Designing a minibinder against phosphofructokinase

The target is phosphofructokinase from Pseudomonadota, possibly a single domain of it: MSLNVLDRGSNLEYRFVPEGPTVSQLEWQAILAAIEATEGKWLIASGSIPNGIPQDAYAQIARIAARHGRRFVLDTSGPALRAALGQGIELAKPSLGELEHLVGRVLPDRRDQEDEAMALVRSGAARMVAVTLGADGAFLATPEGVLRRAAMDVAVHSAVGAGDAFLAGMTLALARGDSPAEALAWGTAAGAAAIVCAGTARLRRADVEARYRELCSAPPPQPRSARQIEPVTEAVAGGDDG

The starting binder is: MDFDDLSSSELAALLLESPDADLIFVSMSKNKARVAIFNKNGNVRFFDSRDGKPLRFFRRRRR

Backbone model:
């Protein structure tokens, strides 16, 4: 049985799921063996670690991916994320709140957010870090710098699955050889398509493609007086076009 | 029965419409771990730890 609760103070939807059975050591080892035996060039891992699976599970998966030359994409938070940093992550996708928890402080300014994400990239904690900002869009820290996209202006049916769709859109774009900038655009489009899904409708490739074409029809985002920032200059809100 | 692993379902739909995908998807949730293996031929194989079952596969055909 699952229950949904809306927190009126934050307009967030909460879901209460009864605690399930523990994943056994044998089941965990079978999962690792399945991952090891497979030929895929990309590996996505997503979600909170269930009871019975070690806290460093994603670090173990990252090392398997590295041994097989696979590019590892990770969407998790907290100690599970911290344990996997530096173990061979091609792309990590924290939300802003998850990034704040990782670094131990609130990051209210765009520059602070970008600087912390870039620090992860420069230290080798992950090759790229995509930070999702909800209504403020997302940015992608890469070895070449920061790329930013505003959220698409779409009617919201449900935010459930938006992060997963964003991650899938980015990963599929990267896997087919698209640039990081194109991957960020595909992720943004996929997230938007997921947010507008009604009822039990499944997200379709055509929906993502329609959002991507809509995004590409808009003028390209411009850097805000990029990198010339005065120490006391007030930061302008918004994404790349701010 | 309502399964709350929406992320797995949404990503599988997106990946299945990309038949050249060469990708492993590990989805973890509160009570299970799932591995979806996407092959270039459009086949998807699943392993779901919730019931202790071995790898299972579902065939999908290109449209």

All structures here are predicted, and every effect on binding is computed from their interfaces rather than measured.

1. What happens with the swaps S8A, E17D and R50D, when only Glu17 of these binder residues holds the target, at Arg205? Predicted affinity rises, and this mutant becomes the template for further swaps. Asp17 lies against target Arg204 and Arg205, hydrogen bonding to the latter's backbone, while a shift lets binder Ser9 bond to target Asp164. A short acid plausibly suits the arginines, though no single swap can be credited.

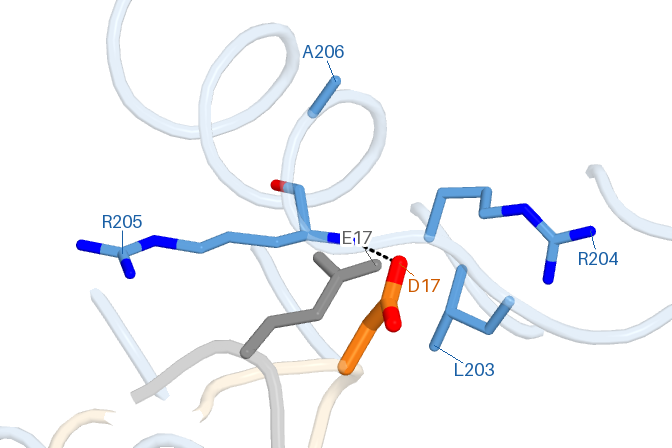
E17D, with the old side chain gray, the new one orange, and target Leu203 to Ala206 blue. Throughout, dashed lines are the polar contacts of just the one model drawn; the text follows the consensus of the predictions, so the two can differ.

2. How about D22Y, I24M and F47L? Binder Asp22 grazes target Gly40 to Trp42, Ile24 pairs its backbone with target Trp42 and Ile44, and Phe47 covers target Ala30, Ile31 and Ala34. The mutant scores far below the template. It has no reliable placement, so the cause cannot be traced.

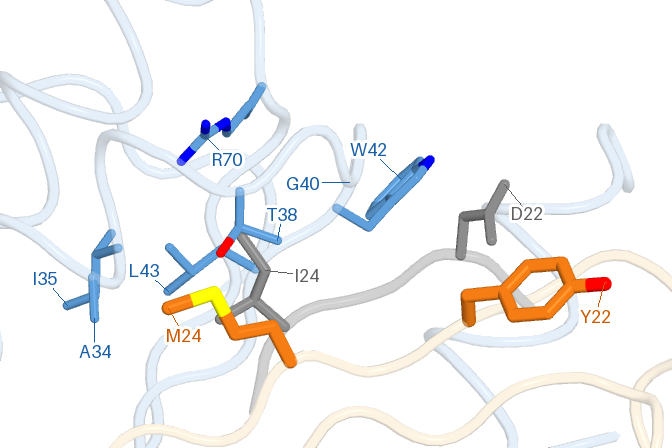
I24M and D22Y laid onto the earlier pose, near target Thr38, Gly40, Trp42 and Arg70.

3. What follows from L23E, M28R and D51N? Binder Leu23 rests on target Trp42 and Ile44, Met28 sits among target Trp28, Ile49, Pro50 and Tyr58, and Asp51 is free. Predicted affinity falls steeply, and no convincing complex forms. Two charges now face largely nonpolar surfaces, where shedding water is probably too costly.

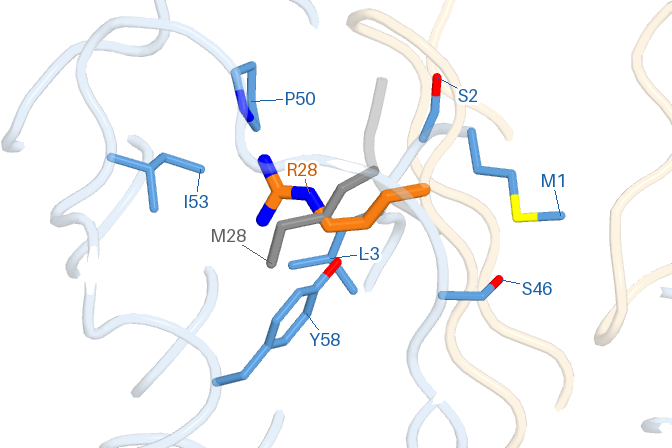
M28R beside target Ser46, Pro50, Ile53 and Tyr58.

4. Where do S9H, I37M and P54Q lead? Binder Ser9 meets target Gly161 and Asp164, Ile37 meets target Thr38, and Pro54 has no steady partner. The set is predicted to be tolerated, but is not kept. His9 retains the backbone bond to Asp164 and Met37 still reaches Thr38, suggesting that the serine side chain is dispensable.

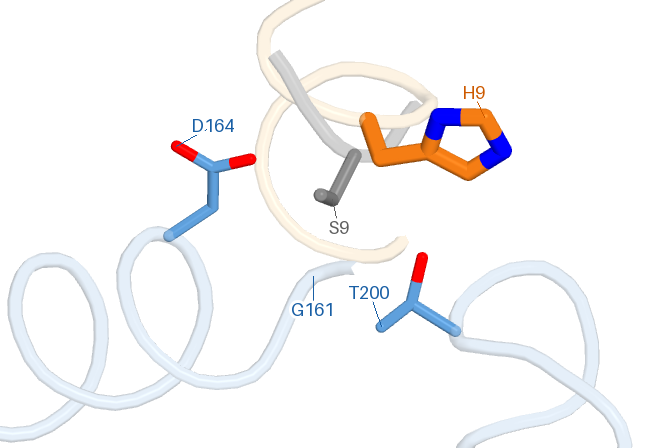
S9H with target Gly161, Asp164 and Thr200.

5. What about D22E, F25A and V35I? Binder Asp22 brushes target Gly40 to Trp42, while Phe25 and Val35 lean on target Ile44 and Ile31 respectively. The combination is predicted to be severely damaging. Ile35 adds a contact with the target's own Ile35, but Ala25 hardly reaches Ile44, and the shifted binder loses Ser9's contacts. Removing the aromatic ring is a likely cause.

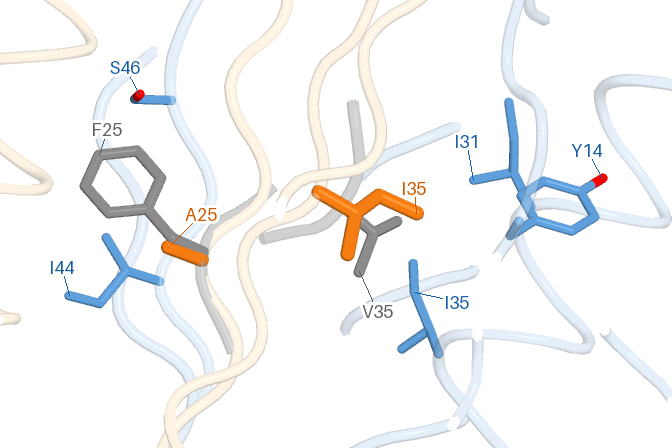
V35I and F25A near target Ile31, Ile35 and Ile44.

6. How do L14Q, D17Y and R60Y fare, given that only binder Asp17 engages the target, at Arg204 and Arg205? Predicted affinity falls. Tyr17 makes just a backbone bond to Arg205, and the binder's helix loses contacts with target Gly161, Ala168 and Leu203. This basic patch may prefer an acid.

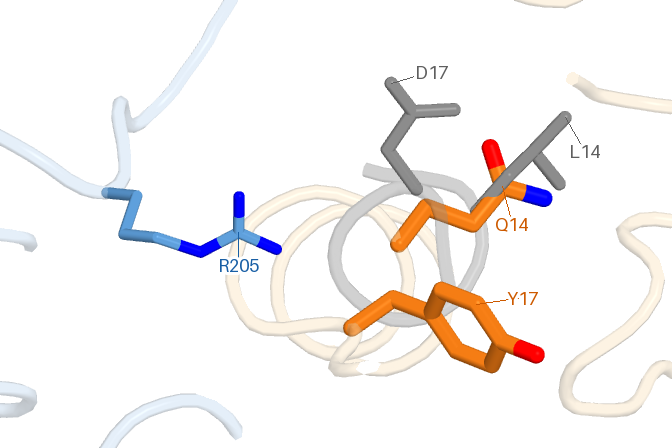
D17Y and L14Q with target Arg205, the old binder laid onto the new pose.

7. What do F25W, R60E and R63V do? Binder Phe25 touches target Ile44, Arg63 skims target Arg204, and Arg60 is unengaged. The mutant scores level with the template, which stays. Trp25 keeps Ile44, reaches target Ala168 and hydrogen bonds to target Ser46, but binder Asp20 loses its salt bridge to target Arg205. Gains and losses may cancel.

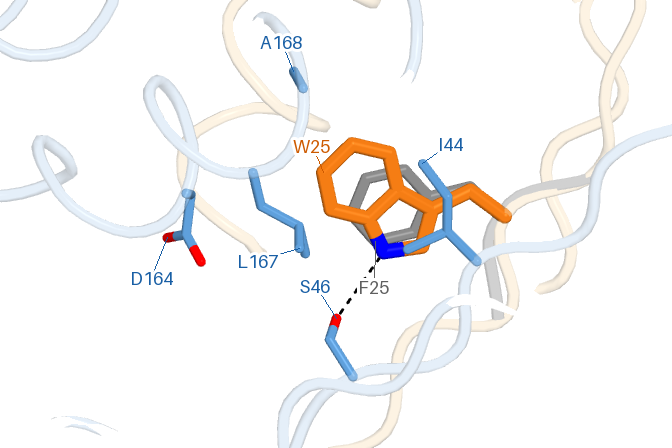
F25W among target Ile44, Ser46 and Ala168.

8. And S27A, M28R and K32S? Binder Met28 occupies the pocket by target Trp28 and Tyr58, Ser27 grazes target Ser46, and Lys32 grazes target Val23 and Pro50. Predicted affinity falls sharply, leaving no trustworthy pose. Arginine in that nonpolar pocket is again a suspect, though it has not been tested alone.

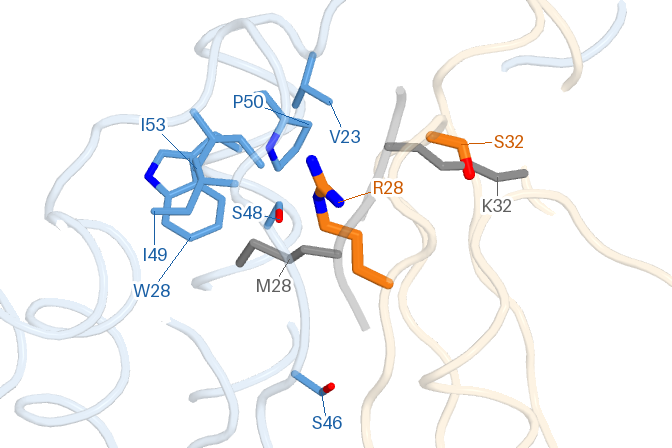
M28R and K32S laid onto the earlier pose, near target Val23, Trp28 and Pro50.

9. What comes of L23E, F47L and D48R? Binder Leu23 contacts target Trp42 and Ile44, Phe47 spans target Ala30, Ile31 and Ala34, and Asp48 brushes that Ile31. This mutant scores far below the template. Glu23 loses Ile44, Leu47 loses Ala30, and Arg48 only skims target Val5 as the binder moves. Thinner hydrophobic packing probably explains the drop.

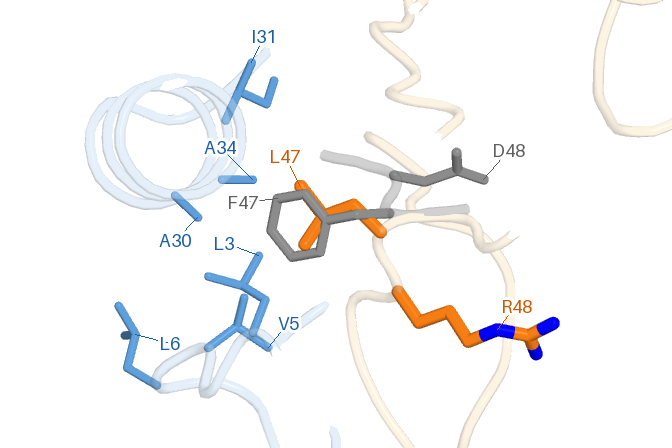
F47L and D48R with target Val5, Ala30, Ile31 and Ala34.

10. How about V35I, R45Q and P54G, where only binder Val35 has a steady partner, target Ile31? The swaps are predicted to be advantageous, and all enter the template. Binder Ile35 keeps that contact, while Gly54, Asp50 and Lys53 gain backbone hydrogen bonds to target Glu27. Replacing proline frees a backbone NH, and glycine's flexibility may help the loop curl around the acid.

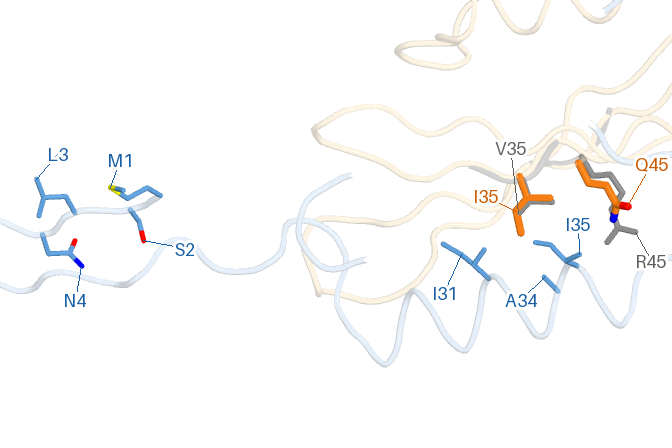
V35I and R45Q with target Leu3, Ile31, Ala34 and Ile35.

11. What should we expect from A13S, K32R and S49T? Binder Ala13 touches target Leu203, Ser49 touches target Val23, and Lys32 lightly meets target Val23 and Pro50. Predicted affinity holds about steady, so the template stands. Thr49 adds target Glu27 and Ile31, perhaps offset by lost packing at binder Ser9 and Leu55.

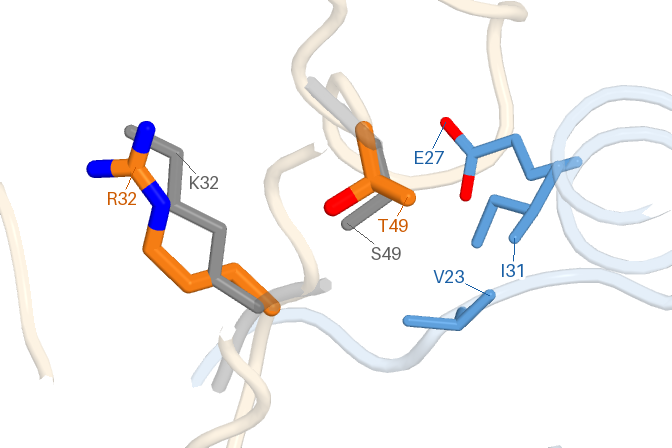
S49T and K32R near target Val23, Glu27 and Ile31.

12. What if A8S and D17E restore two original residues, alongside F25Y? Binder Ala8 skims target Ser46 and Asp164, Asp17 holds target Arg204 and Arg205, and Phe25 meets target Ile44. The changes are predicted to be tolerated, without being adopted. Glu17 adds a salt bridge to Arg204, and Tyr25 keeps Ile44. Apparently either acid and either ring will serve.

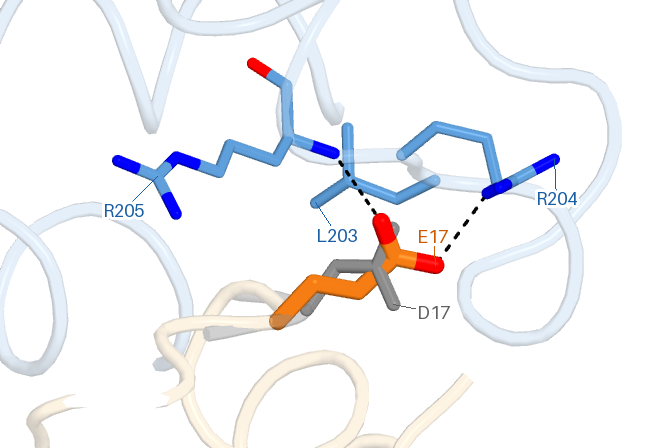
D17E beside target Leu203, Arg204 and Arg205.

13. Where do V26K, M28R and S49T take us? Binder Val26 lies on target Ile35 and Ala45, Met28 fills its pocket, and both pair with the target's strand; Ser49 touches target Val23. The set is predicted to be severely damaging, with no dependable pose. Burying two positive charges plausibly disrupts the strand pairing.

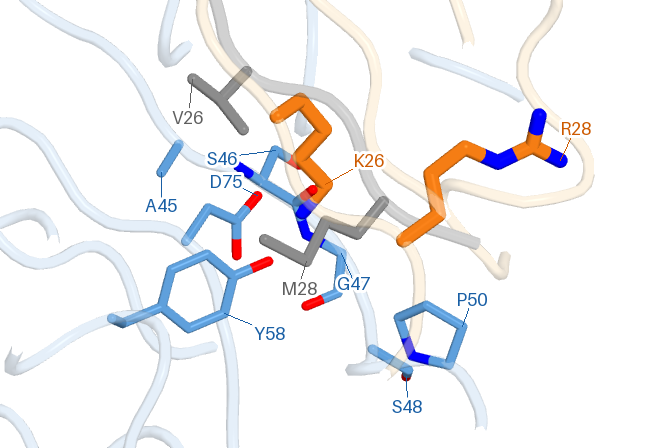
M28R and V26K laid onto the earlier pose, near target Ala45, Ser46, Pro50 and Tyr58.

14. How do A8M, E10D and G52A turn out? Binder Ala8 grazes target Ser46 and Asp164, Glu10 is free, and Gly52 bonds through its backbone to target Glu27. Predicted affinity falls a long way. Met8 and Asp10 make only glancing contacts in a shifted pose, while binder Ala52, Asp50 and Lys53 all release Glu27. The loop may need a turn that only glycine adopts easily.

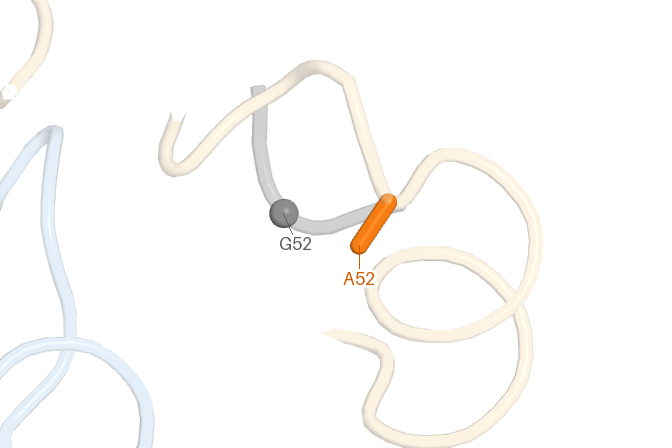
G52A, with the old binder laid onto the new pose and no target residue close enough to draw.

15. What about A12K, S49H and G54R, whose old residues contact target Asp164, Val23 and Glu27 respectively? The mutant scores below the template. His49 reaches target Pro21 and Thr22, and Arg54 forms a salt bridge with Glu27, but Lys12 has no partner and the binder's helix trades contacts. That rearrangement may outweigh the gains.

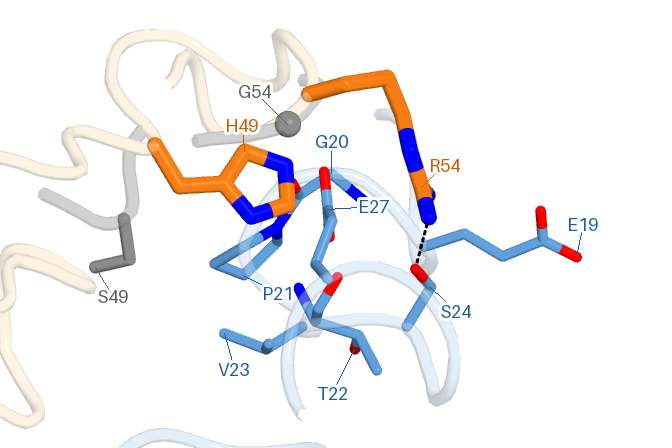
S49H and G54R near target Pro21, Thr22 and Glu27, the old binder laid onto the new pose.

16. What results from E10D, D22E and I35L? Binder Glu10 has no steady contact, Asp22 brushes target Gly40 and Lys41, and Ile35 rests on target Ile31. Predicted affinity rises, making this the template. Asp10 nestles against target Gly161, Ala165 and Leu203; it and binder Leu11 form backbone bonds to target Asp164. Leu35 moves to target Ala34 and Ile35, and Glu22 is free. Better seating may outweigh repulsion between the aspartates, but E10D also appeared in mutant 14, so context seems to matter.

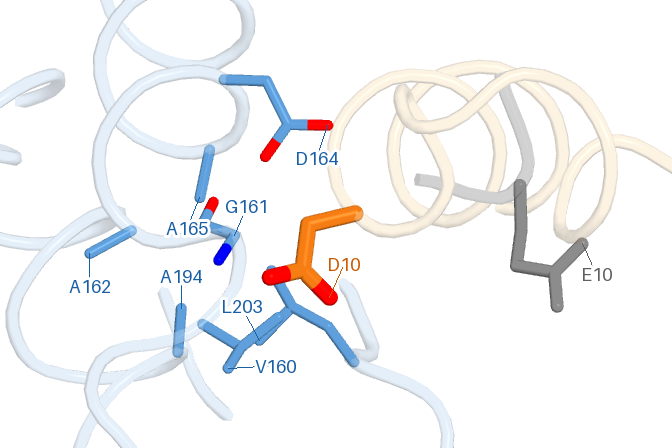
E10D among target Gly161, Asp164, Ala165 and Leu203, the old binder laid onto the new pose.

17. And S9K, L15W and F25L? Binder Ser9 bonds to target Asp164, Leu15 touches target Leu172, and Phe25 touches target Ile44. The trio is predicted to be damaging. Trp15 adds target Ile44, Thr171 and Ala175, and Leu25 keeps Ile44, but Lys9 loses the Asp164 bond, and binder Leu11 and Val26 lose some packing. The bulkier tryptophan apparently cannot repay these losses.

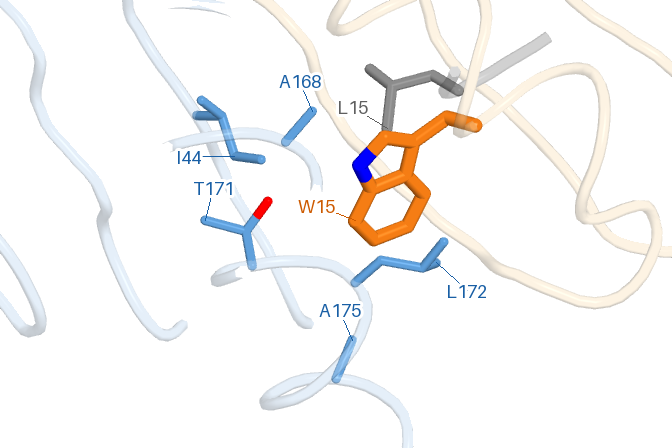
L15W against target Ile44, Thr171, Leu172 and Ala175.

The best design is mutant 16, which scores far above the start and carries S8A, E10D, E17D, D22E, V35L, R45Q, R50D and P54G: MDFDDLSASDLAALLLDSPDAELIFVSMSKNKARLAIFNKNGNVQFFDSDDGKGLRFFRRRRR

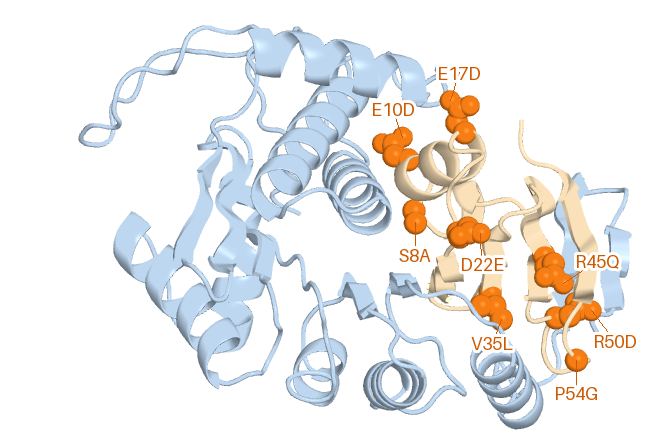
The final complex, with the target pale blue, the binder pale orange and changed side chains as orange spheres.

What, then, does this target want? The predictions favor a hydrophobic binder strand, with Leu23, Ile24, Phe25, Val26 and Met28, paired along target Trp42 to Ser46. Position 25 accepts Phe, Tyr or Trp, whereas mutants with Ala or Leu there score lower. Binder Leu35 and Ile37 add nonpolar contacts around target Ala34 to Thr38.

The predictions also favor a binder helix that offers backbone bonds to target Asp164 from positions 9 to 11, leucines at 11, 14 and 15 around target Ala168 and Leu172, and an acid at 17 beside target Arg204 and Arg205. In the binder's loop, Gly52 and Gly54 appear to help the backbone hold target Glu27.

Because the swaps came in groups, these preferences are inferences. The predictions argue most strongly against charges at binder positions 23, 26 and 28, and more tentatively against shrinking Phe47 or replacing Gly52.